Q: The target is a TIR domain-containing protein from Bacteroidota, with this sequence: MGKDLHYSIRPFIENALKHHHVVKEVKSIQIDNFYAYEVIRNGMDSVIVVLSDDYFFGENAIQKKPEILKDGGFFLKARPEGGGIEKSIPAEKLGIGRIGKLLGALNRNDFWNYEPPKKD

The starting minibinder is: SNLKNLSLADRIEILMWRVLEKLKKRGGEESERKIQEVQKRFIDFFSPNREKTEKDSEEFMRWLRSVQ

A model of the two together, with the target as the first chain:
């Protein structure tokens, strides 16, 4: 289960999700080698959030996403260090990014379309 | 990794974790209060359904640097 993450990361993510304005409940989900959560939102669809411990979050990492995300959800780069996603990878209702992007995205029913402000 | 290709949101998160790591290493009651404040302000910065300007992000990063 997300076995290479620093021990402080999951408590921070859980706390961030539980205190989000639109989040009603956060349920832990046990799947193979991933920590995951069902994020239940007020007035919007629930979001399955799966934590990746990958150092580089590119096409190879995204192709390894677990089956629970096949119909949508958020594949979260939980490891702070390492590279982020350089390109959007098309998949049905799939959001991808770090925790800051996830927190912004949760405000939208179509969370997978959210893009944080870009700056040079 | 190349930080130039990271969004402002990603840069803030990376900076936050660096600050949290330094505070945890320093230890003590004051550092623990700062850790809680940093986490809370990070959540409060990103969670609201409100656009963040480049200036907002730069001010938050400046604050993060001042806490470590």
């Amino acid at each position: 289960m997300g076995k290479d993450l620093h021990y402080s990361i999951r408590p921070f993510i859980e706390n961030a999700l539980k205190h989000h304005h639109v989040v009603k409940e956060v349920k832990s989900i046990q799947i193979d080698n991933f920590y995951a959560y069902e994020v239940i939102r007020n007035g919007m669809d629930s979001v399955i959030v799966v934590l990746s411990d990958d150092y580089f979050f590119g096409e190879n990492a995204i192709q390894k996403k677990p089956e629970i995300l096949k119909d949508g959800g958020f594949f979260l780069k939980a490891r702070p260090e390492g590279g982020g996603i350089e390109k959007s990878i098309p998949a049905e209702k799939l959001g991808i990014g770090r925790i800051g992007k996830l927190l912004g995205a949760l405000n939208r029913n179509d969370f997978w379309n959210y893009e944080p402000p870009k700056k040079d | 990794s190349n930080l130039k290709n990271l969004s402002l949101a990603d840069r803030i998160e990376i900076l936050m974790w660096r600050v949290l790591e330094k505070l945890k290493k320093r230890g003590g009651e004051e550092s623990e209060r700062k850790i809680q404040e940093v986490q809370k302000r990070f959540i409060d910065f990103f969670s609201p359904n409100r656009e963040k300007t480049e200036k907002d992000s730069e001010e938050f990063m400046r604050w993060l640097r001042s806490v470590q």

A: All structures and effects on binding described here are computed rather than measured.

Q: What happens when the first candidate changes the binder's aspartate 10 to glutamate?

A: It gives a predicted loss in binding. On the first helix, Asp10 rests against the target's Arg98 and forms a salt bridge with it. Glu10 does both too, but the binder's Ile14 loses contact with that arginine. The longer acid may keep the charge pairing at the expense of nearby packing. The starting design remains the parent sequence, the one each new candidate is built on.

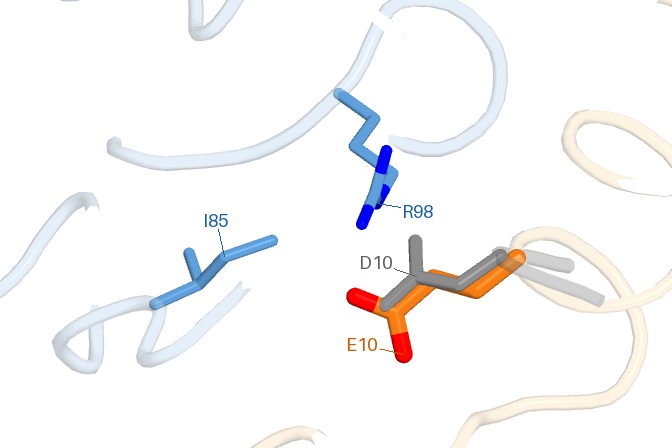
Aspartate 10 to glutamate near the target's Ile85 and Arg98, with the old side chain gray, the new one orange and target residues blue. Dashes in these pictures mark polar contacts in a single prediction; some don't hold up in repeat predictions, and the text doesn't count them.

Q: How about glutamate 21 to phenylalanine?

A: That mutation is predicted to strengthen binding. Glu21, farther along the first helix, has no stable partner, whereas Phe21 lies against the target's His6 and Pro80. Aromatic rings pack well against histidine and proline, which plausibly outweighs the loss of a hydrogen bond from the binder's Lys24 to the target's Ser8. Phe21 joins the parent sequence.

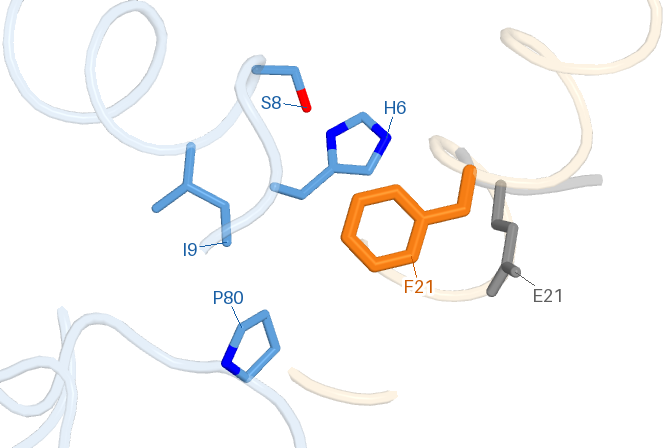
Glutamate 21 to phenylalanine, with the target's His6, Ser8, Ile9 and Pro80.

Q: What does tryptophan 17 to threonine do?

A: It brings a large predicted loss. Trp17 spreads its broad ring from the first helix across the target's Ser8, Ile9, Phe12 and Pro80. With threonine, the binder cannot be placed reliably, so there are no new contacts to interpret. A small polar side chain probably cannot cover this largely hydrophobic patch. Trp17 stays.

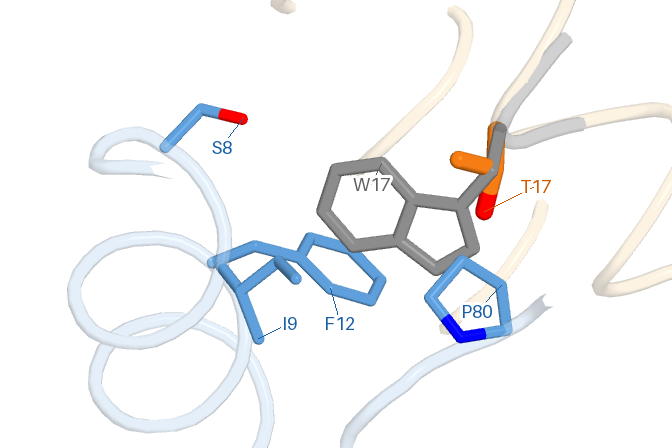
Tryptophan 17 to threonine, with the target's Ser8, Ile9, Phe12 and Pro80.

Q: And phenylalanine 46 to arginine, on the binder's second helix?

A: This is predicted to weaken binding greatly. Phe46 sits against the target's Gly100 and Leu103. Arg46 keeps those contacts and adds a hydrogen bond to the Gly100 backbone. Elsewhere, however, the binder loses Asp10's packing on target Arg98, Ile43's on target Phe12, and Ser47's backbone bond to target His20. A charge beside leucine may be costly and unsettle the surrounding fit, so Phe46 is retained.

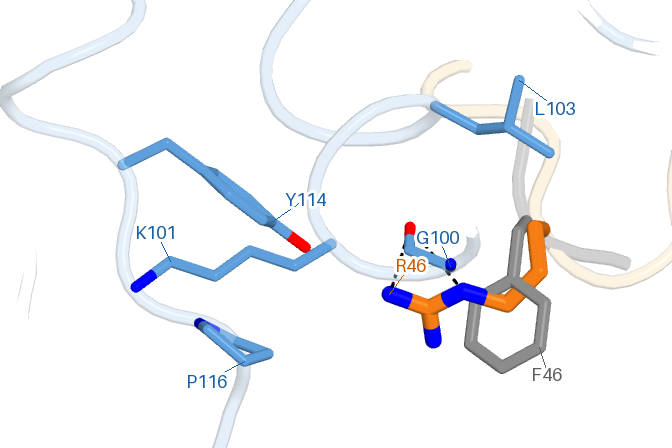
Phenylalanine 46 to arginine, with target residues including Gly100, Lys101 and Leu103.

Q: Where does phenylalanine 42 to valine lead?

A: To a large predicted loss. Phe42 reaches from the second helix to the target's Phe12, Ile99, Gly100 and Leu103, while valine makes no lasting contact. It is hydrophobic but apparently too short. The binder's Glu13 gains a salt bridge to target Arg98, yet hydrogen bonds to the target's Ile99, Gly100 and His20 disappear. The parent sequence is unchanged.

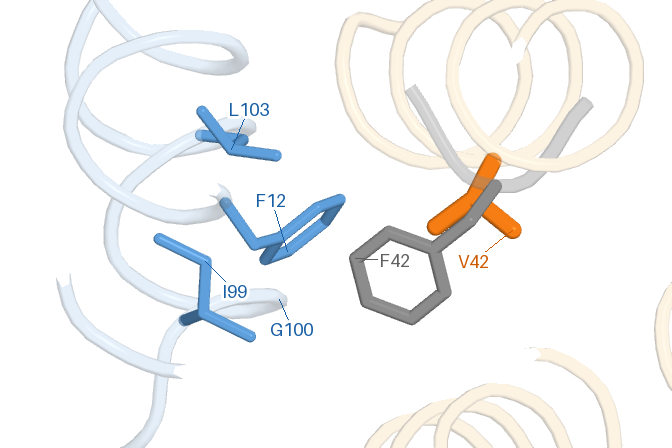
Phenylalanine 42 to valine, with the target's Phe12, Ile99, Gly100 and Leu103.

Q: How does the candidate changing lysine 24 to histidine fare?

A: It shows a predicted gain. In the parent sequence, Lys24 on the first helix contacts only the target's Tyr7. His24 nestles against His6, Tyr7 and Ser8 and hydrogen bonds to Tyr7. A compact ring that can donate or accept hydrogen bonds seems to suit this polar, aromatic stretch better than a flexible lysine. His24 is carried forward.

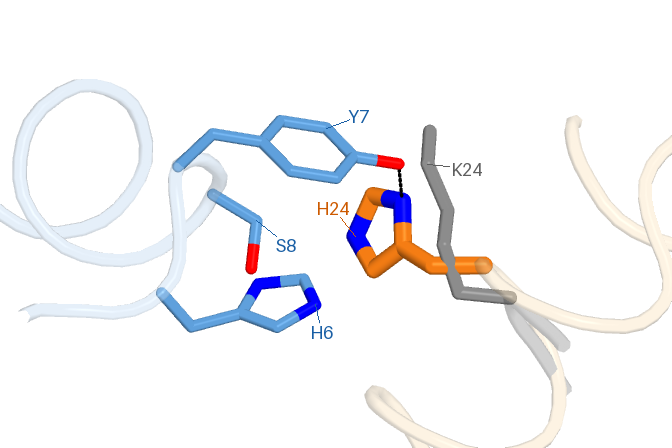
Lysine 24 to histidine, with the target's His6, Tyr7 and Ser8.

Q: What about serine 47 to asparagine?

A: Binding is predicted to weaken sharply. Ser47, on the second helix, fits against the target's His20 while its backbone hydrogen bonds to the target's Asn107. Asn47 merely grazes target His21, and the binder's Phe42 loses contact with target Gly100. Both side chains are polar, so the extra bulk may be what spoils the close approach. Ser47 remains.

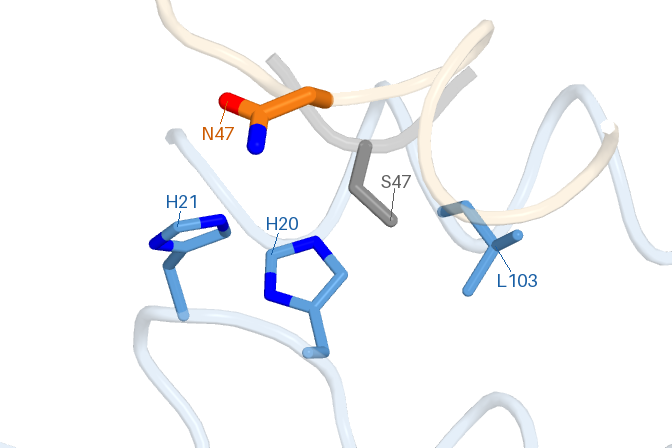
Serine 47 to asparagine, with the target's His20, His21 and Leu103.

Q: What comes of histidine 24 to alanine?

A: A large predicted loss. Alanine gives up the packing against the target's His6, Tyr7 and Ser8, along with the hydrogen bond to Tyr7, and finds nothing steady in return. This suggests that histidine's earlier gain comes from its own contacts, beyond simply removing lysine. The parent sequence keeps His24.

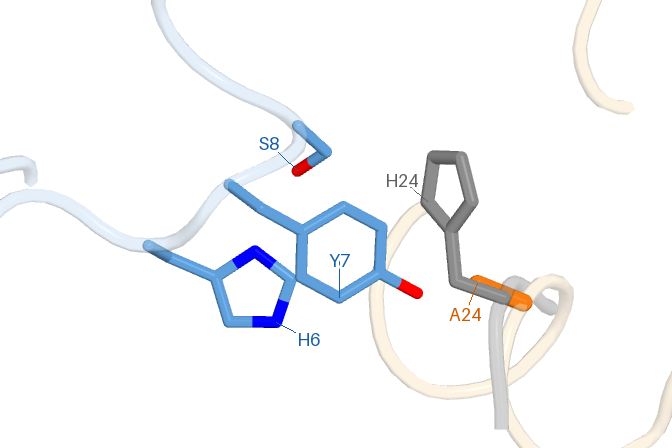
Histidine 24 to alanine, with the target's His6, Tyr7 and Ser8.

Q: And glutamate 13 to aspartate?

A: This candidate is predicted to strengthen binding. Glu13, on the first helix, lies against the target's Arg98 and Ile99 and hydrogen bonds to the backbone of Ile99 and Gly100. Asp13 keeps only the Arg98 packing and the Ile99 bond. The binder's Ala9 now meets target Pro116, while its Asp10 loses the salt bridge to Arg98. A shorter acid might let the helix settle closer, but the contacts do not clearly explain the gain. Asp13 enters the parent sequence.

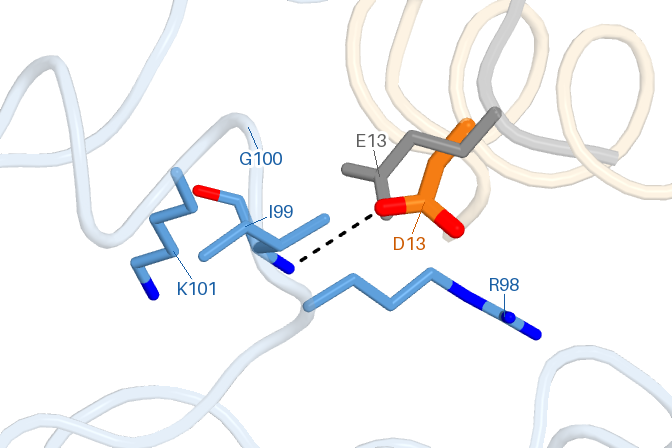
Glutamate 13 to aspartate, with the target's Arg98, Ile99, Gly100 and Lys101.

Q: What is the effect of serine 7 to isoleucine?

A: Predicted binding is about the same. Ser7, in the loop before the first helix, only brushes the target's Pro116 and Pro117. Ile7 leans on the target's Pro116 and Lys118, and binder Glu54 meets target Lys119. Against that, binder Ala9 leaves Pro116 and binder Asp13 loses its bond to target Ile99. These changes may cancel, and Ser7 stays.

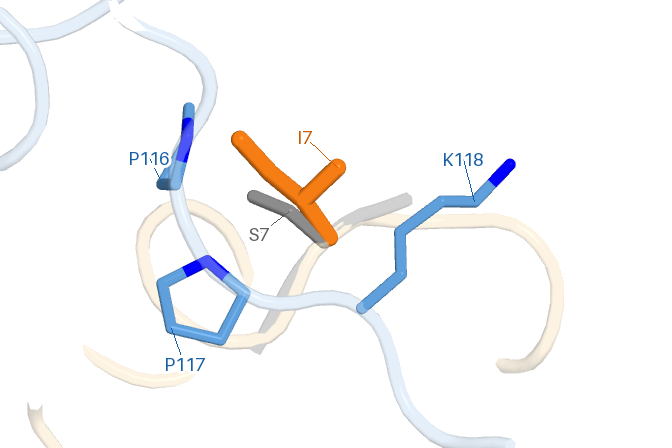
Serine 7 to isoleucine, with the target's Pro116, Pro117 and Lys118.

Q: What about phenylalanine 21 to glutamate, restoring the starting residue?

A: The result is a predicted loss. Glutamate does not replace the ring's contacts with the target's His6 and Pro80, and the binder's His24 also slips off target His6 and Ser8. A new bond from binder Asp13 to the target's Gly100 backbone apparently cannot compensate. Phe21 may help position His24, and it is kept.

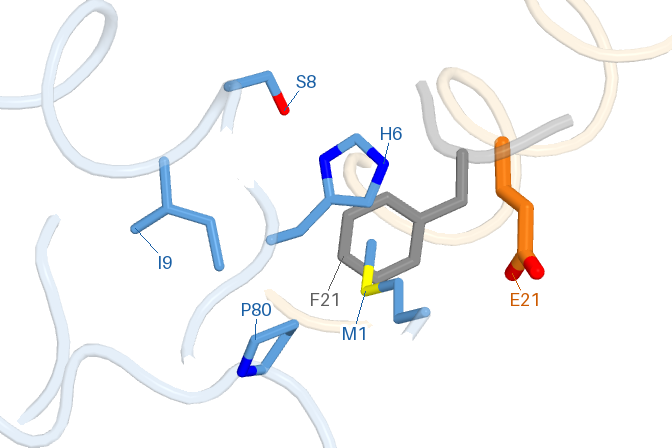
Phenylalanine 21 to glutamate, with target residues including His6, Ser8 and Pro80.

Q: How does glutamate 54 to tyrosine turn out?

A: There is essentially no predicted change. On the third helix, either residue only skims the target's Lys119 and Asp120. An aromatic ring seems to offer little where it finds no surface to settle on, and the mutation is not adopted.

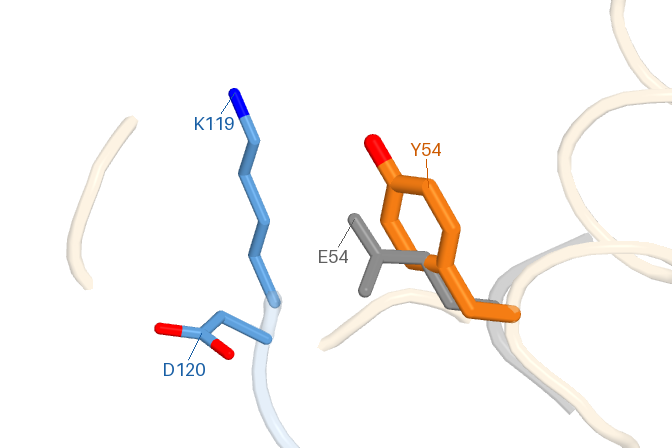
Glutamate 54 to tyrosine, with the target's Lys119 and Asp120.

Q: And proline 48 to alanine?

A: Predicted binding holds roughly level. In the loop after the second helix, both residues make only glancing contact with the target's His21 and Asn107. A backbone hydrogen bond appears between binder Phe46 and target Gly104, while the one from binder Ser47 to target His20 goes, perhaps an even trade. Pro48 remains.

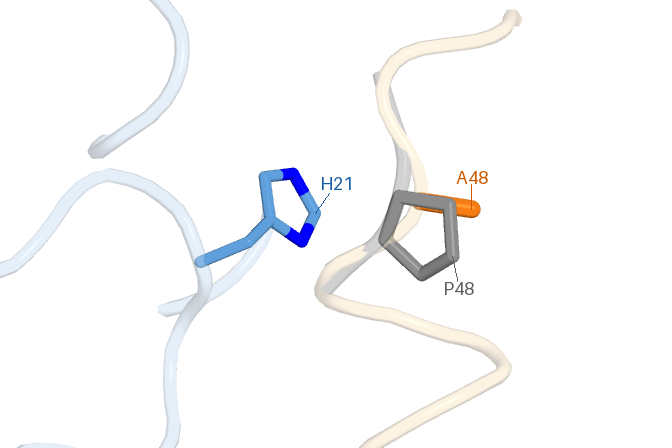
Proline 48 to alanine, with the target's His21.

Q: What does glutamine 39 to leucine do?

A: It is predicted to weaken binding substantially. Gln39, on the second helix, rests on the target's Phe12. Leu39 instead meets the target's Asn15 and Ala16, and the binder shifts. Contacts appear with the target's Arg98, Gly100 and Ile13, but the binder's Met16, Trp17 and Phe21 part from target Phe12, Ser8 and His6, respectively. The more hydrophobic residue may draw the binder into a poorer overall fit. Gln39 is retained.

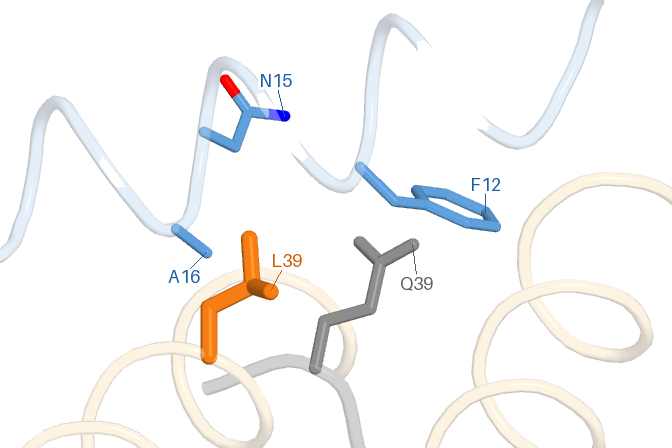
Glutamine 39 to leucine, with the target's Phe12, Asn15 and Ala16.

Q: How about glutamine 36 to glutamate, on the same helix?

A: This candidate is about neutral for predicted binding. Neither side chain engages the target consistently, so the added negative charge presumably has little to attract or repel. The parent sequence keeps Gln36.

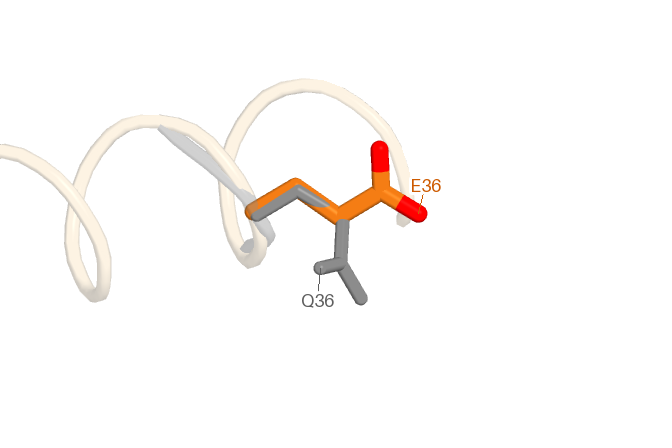
Glutamine 36 to glutamate, with no target residue close enough to be drawn.

Q: What happens with phenylalanine 42 to alanine?

A: The predicted loss is large. Where the ring spans the target's Phe12, Ile99, Gly100 and Leu103, alanine scarcely reaches Phe12. The binder's Ile43 picks up target His19, but its Asp13 and Ser47 lose their hydrogen bonds to target Ile99 and His20. As with valine, underfilling this hydrophobic site appears to loosen the polar contacts around it. Phe42 stays.

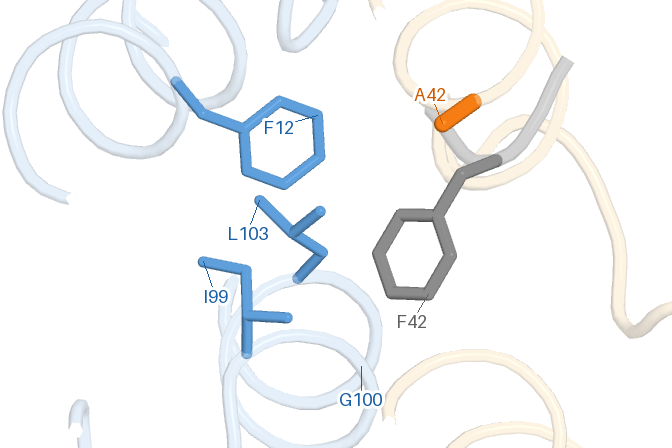
Phenylalanine 42 to alanine, with the target's Phe12, Ile99, Gly100 and Leu103.

Q: Which design comes out best overall?

A: The one combining glutamate 13 to aspartate, glutamate 21 to phenylalanine and lysine 24 to histidine. It shows a large predicted gain over the start, with a confidently modelled interface.

Its sequence is: SNLKNLSLADRIDILMWRVLFKLHKRGGEESERKIQEVQKRFIDFFSPNREKTEKDSEEFMRWLRSVQ

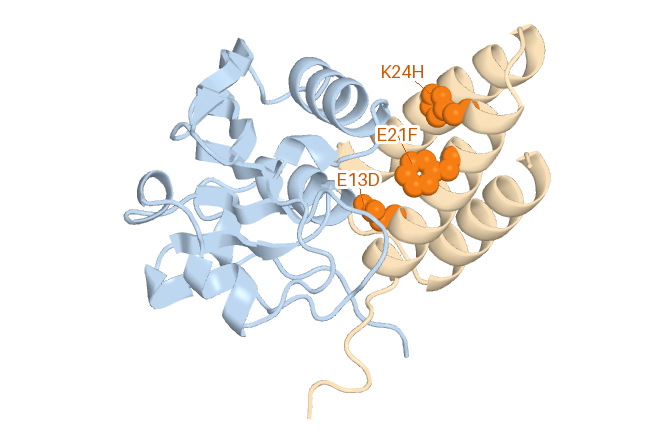
The whole final complex, with the target pale blue, the binder pale orange and side chains that differ from the start as orange spheres.

Q: So what does this target want from a binder?

A: The predictions favor an aromatic core on the binder's first two helices: Trp17 over the target's Ile9, Phe12 and Pro80, Phe42 among its Phe12, Ile99 and Leu103, and Phe46 against its Gly100 and Leu103. Beside that core, they favor rings facing the target's His6 to Ser8 stretch, with Phe21 supplying packing and His24 both packing and a hydrogen bond.

The favored polar residues are specific in size. The binder does better with aspartate than glutamate at positions 10 and 13, near target Arg98, and with serine than asparagine at 47, against target His20. Glutamine is preferred at 39, beside target Phe12.

The mutations tried at the binder's peripheral positions 7, 36, 48 and 54 make little predicted difference. What the predictions disfavor is shrinking the rings at 17, 24 or 42, placing glutamate at 21 or arginine at 46, enlarging Ser47, and putting leucine at 39.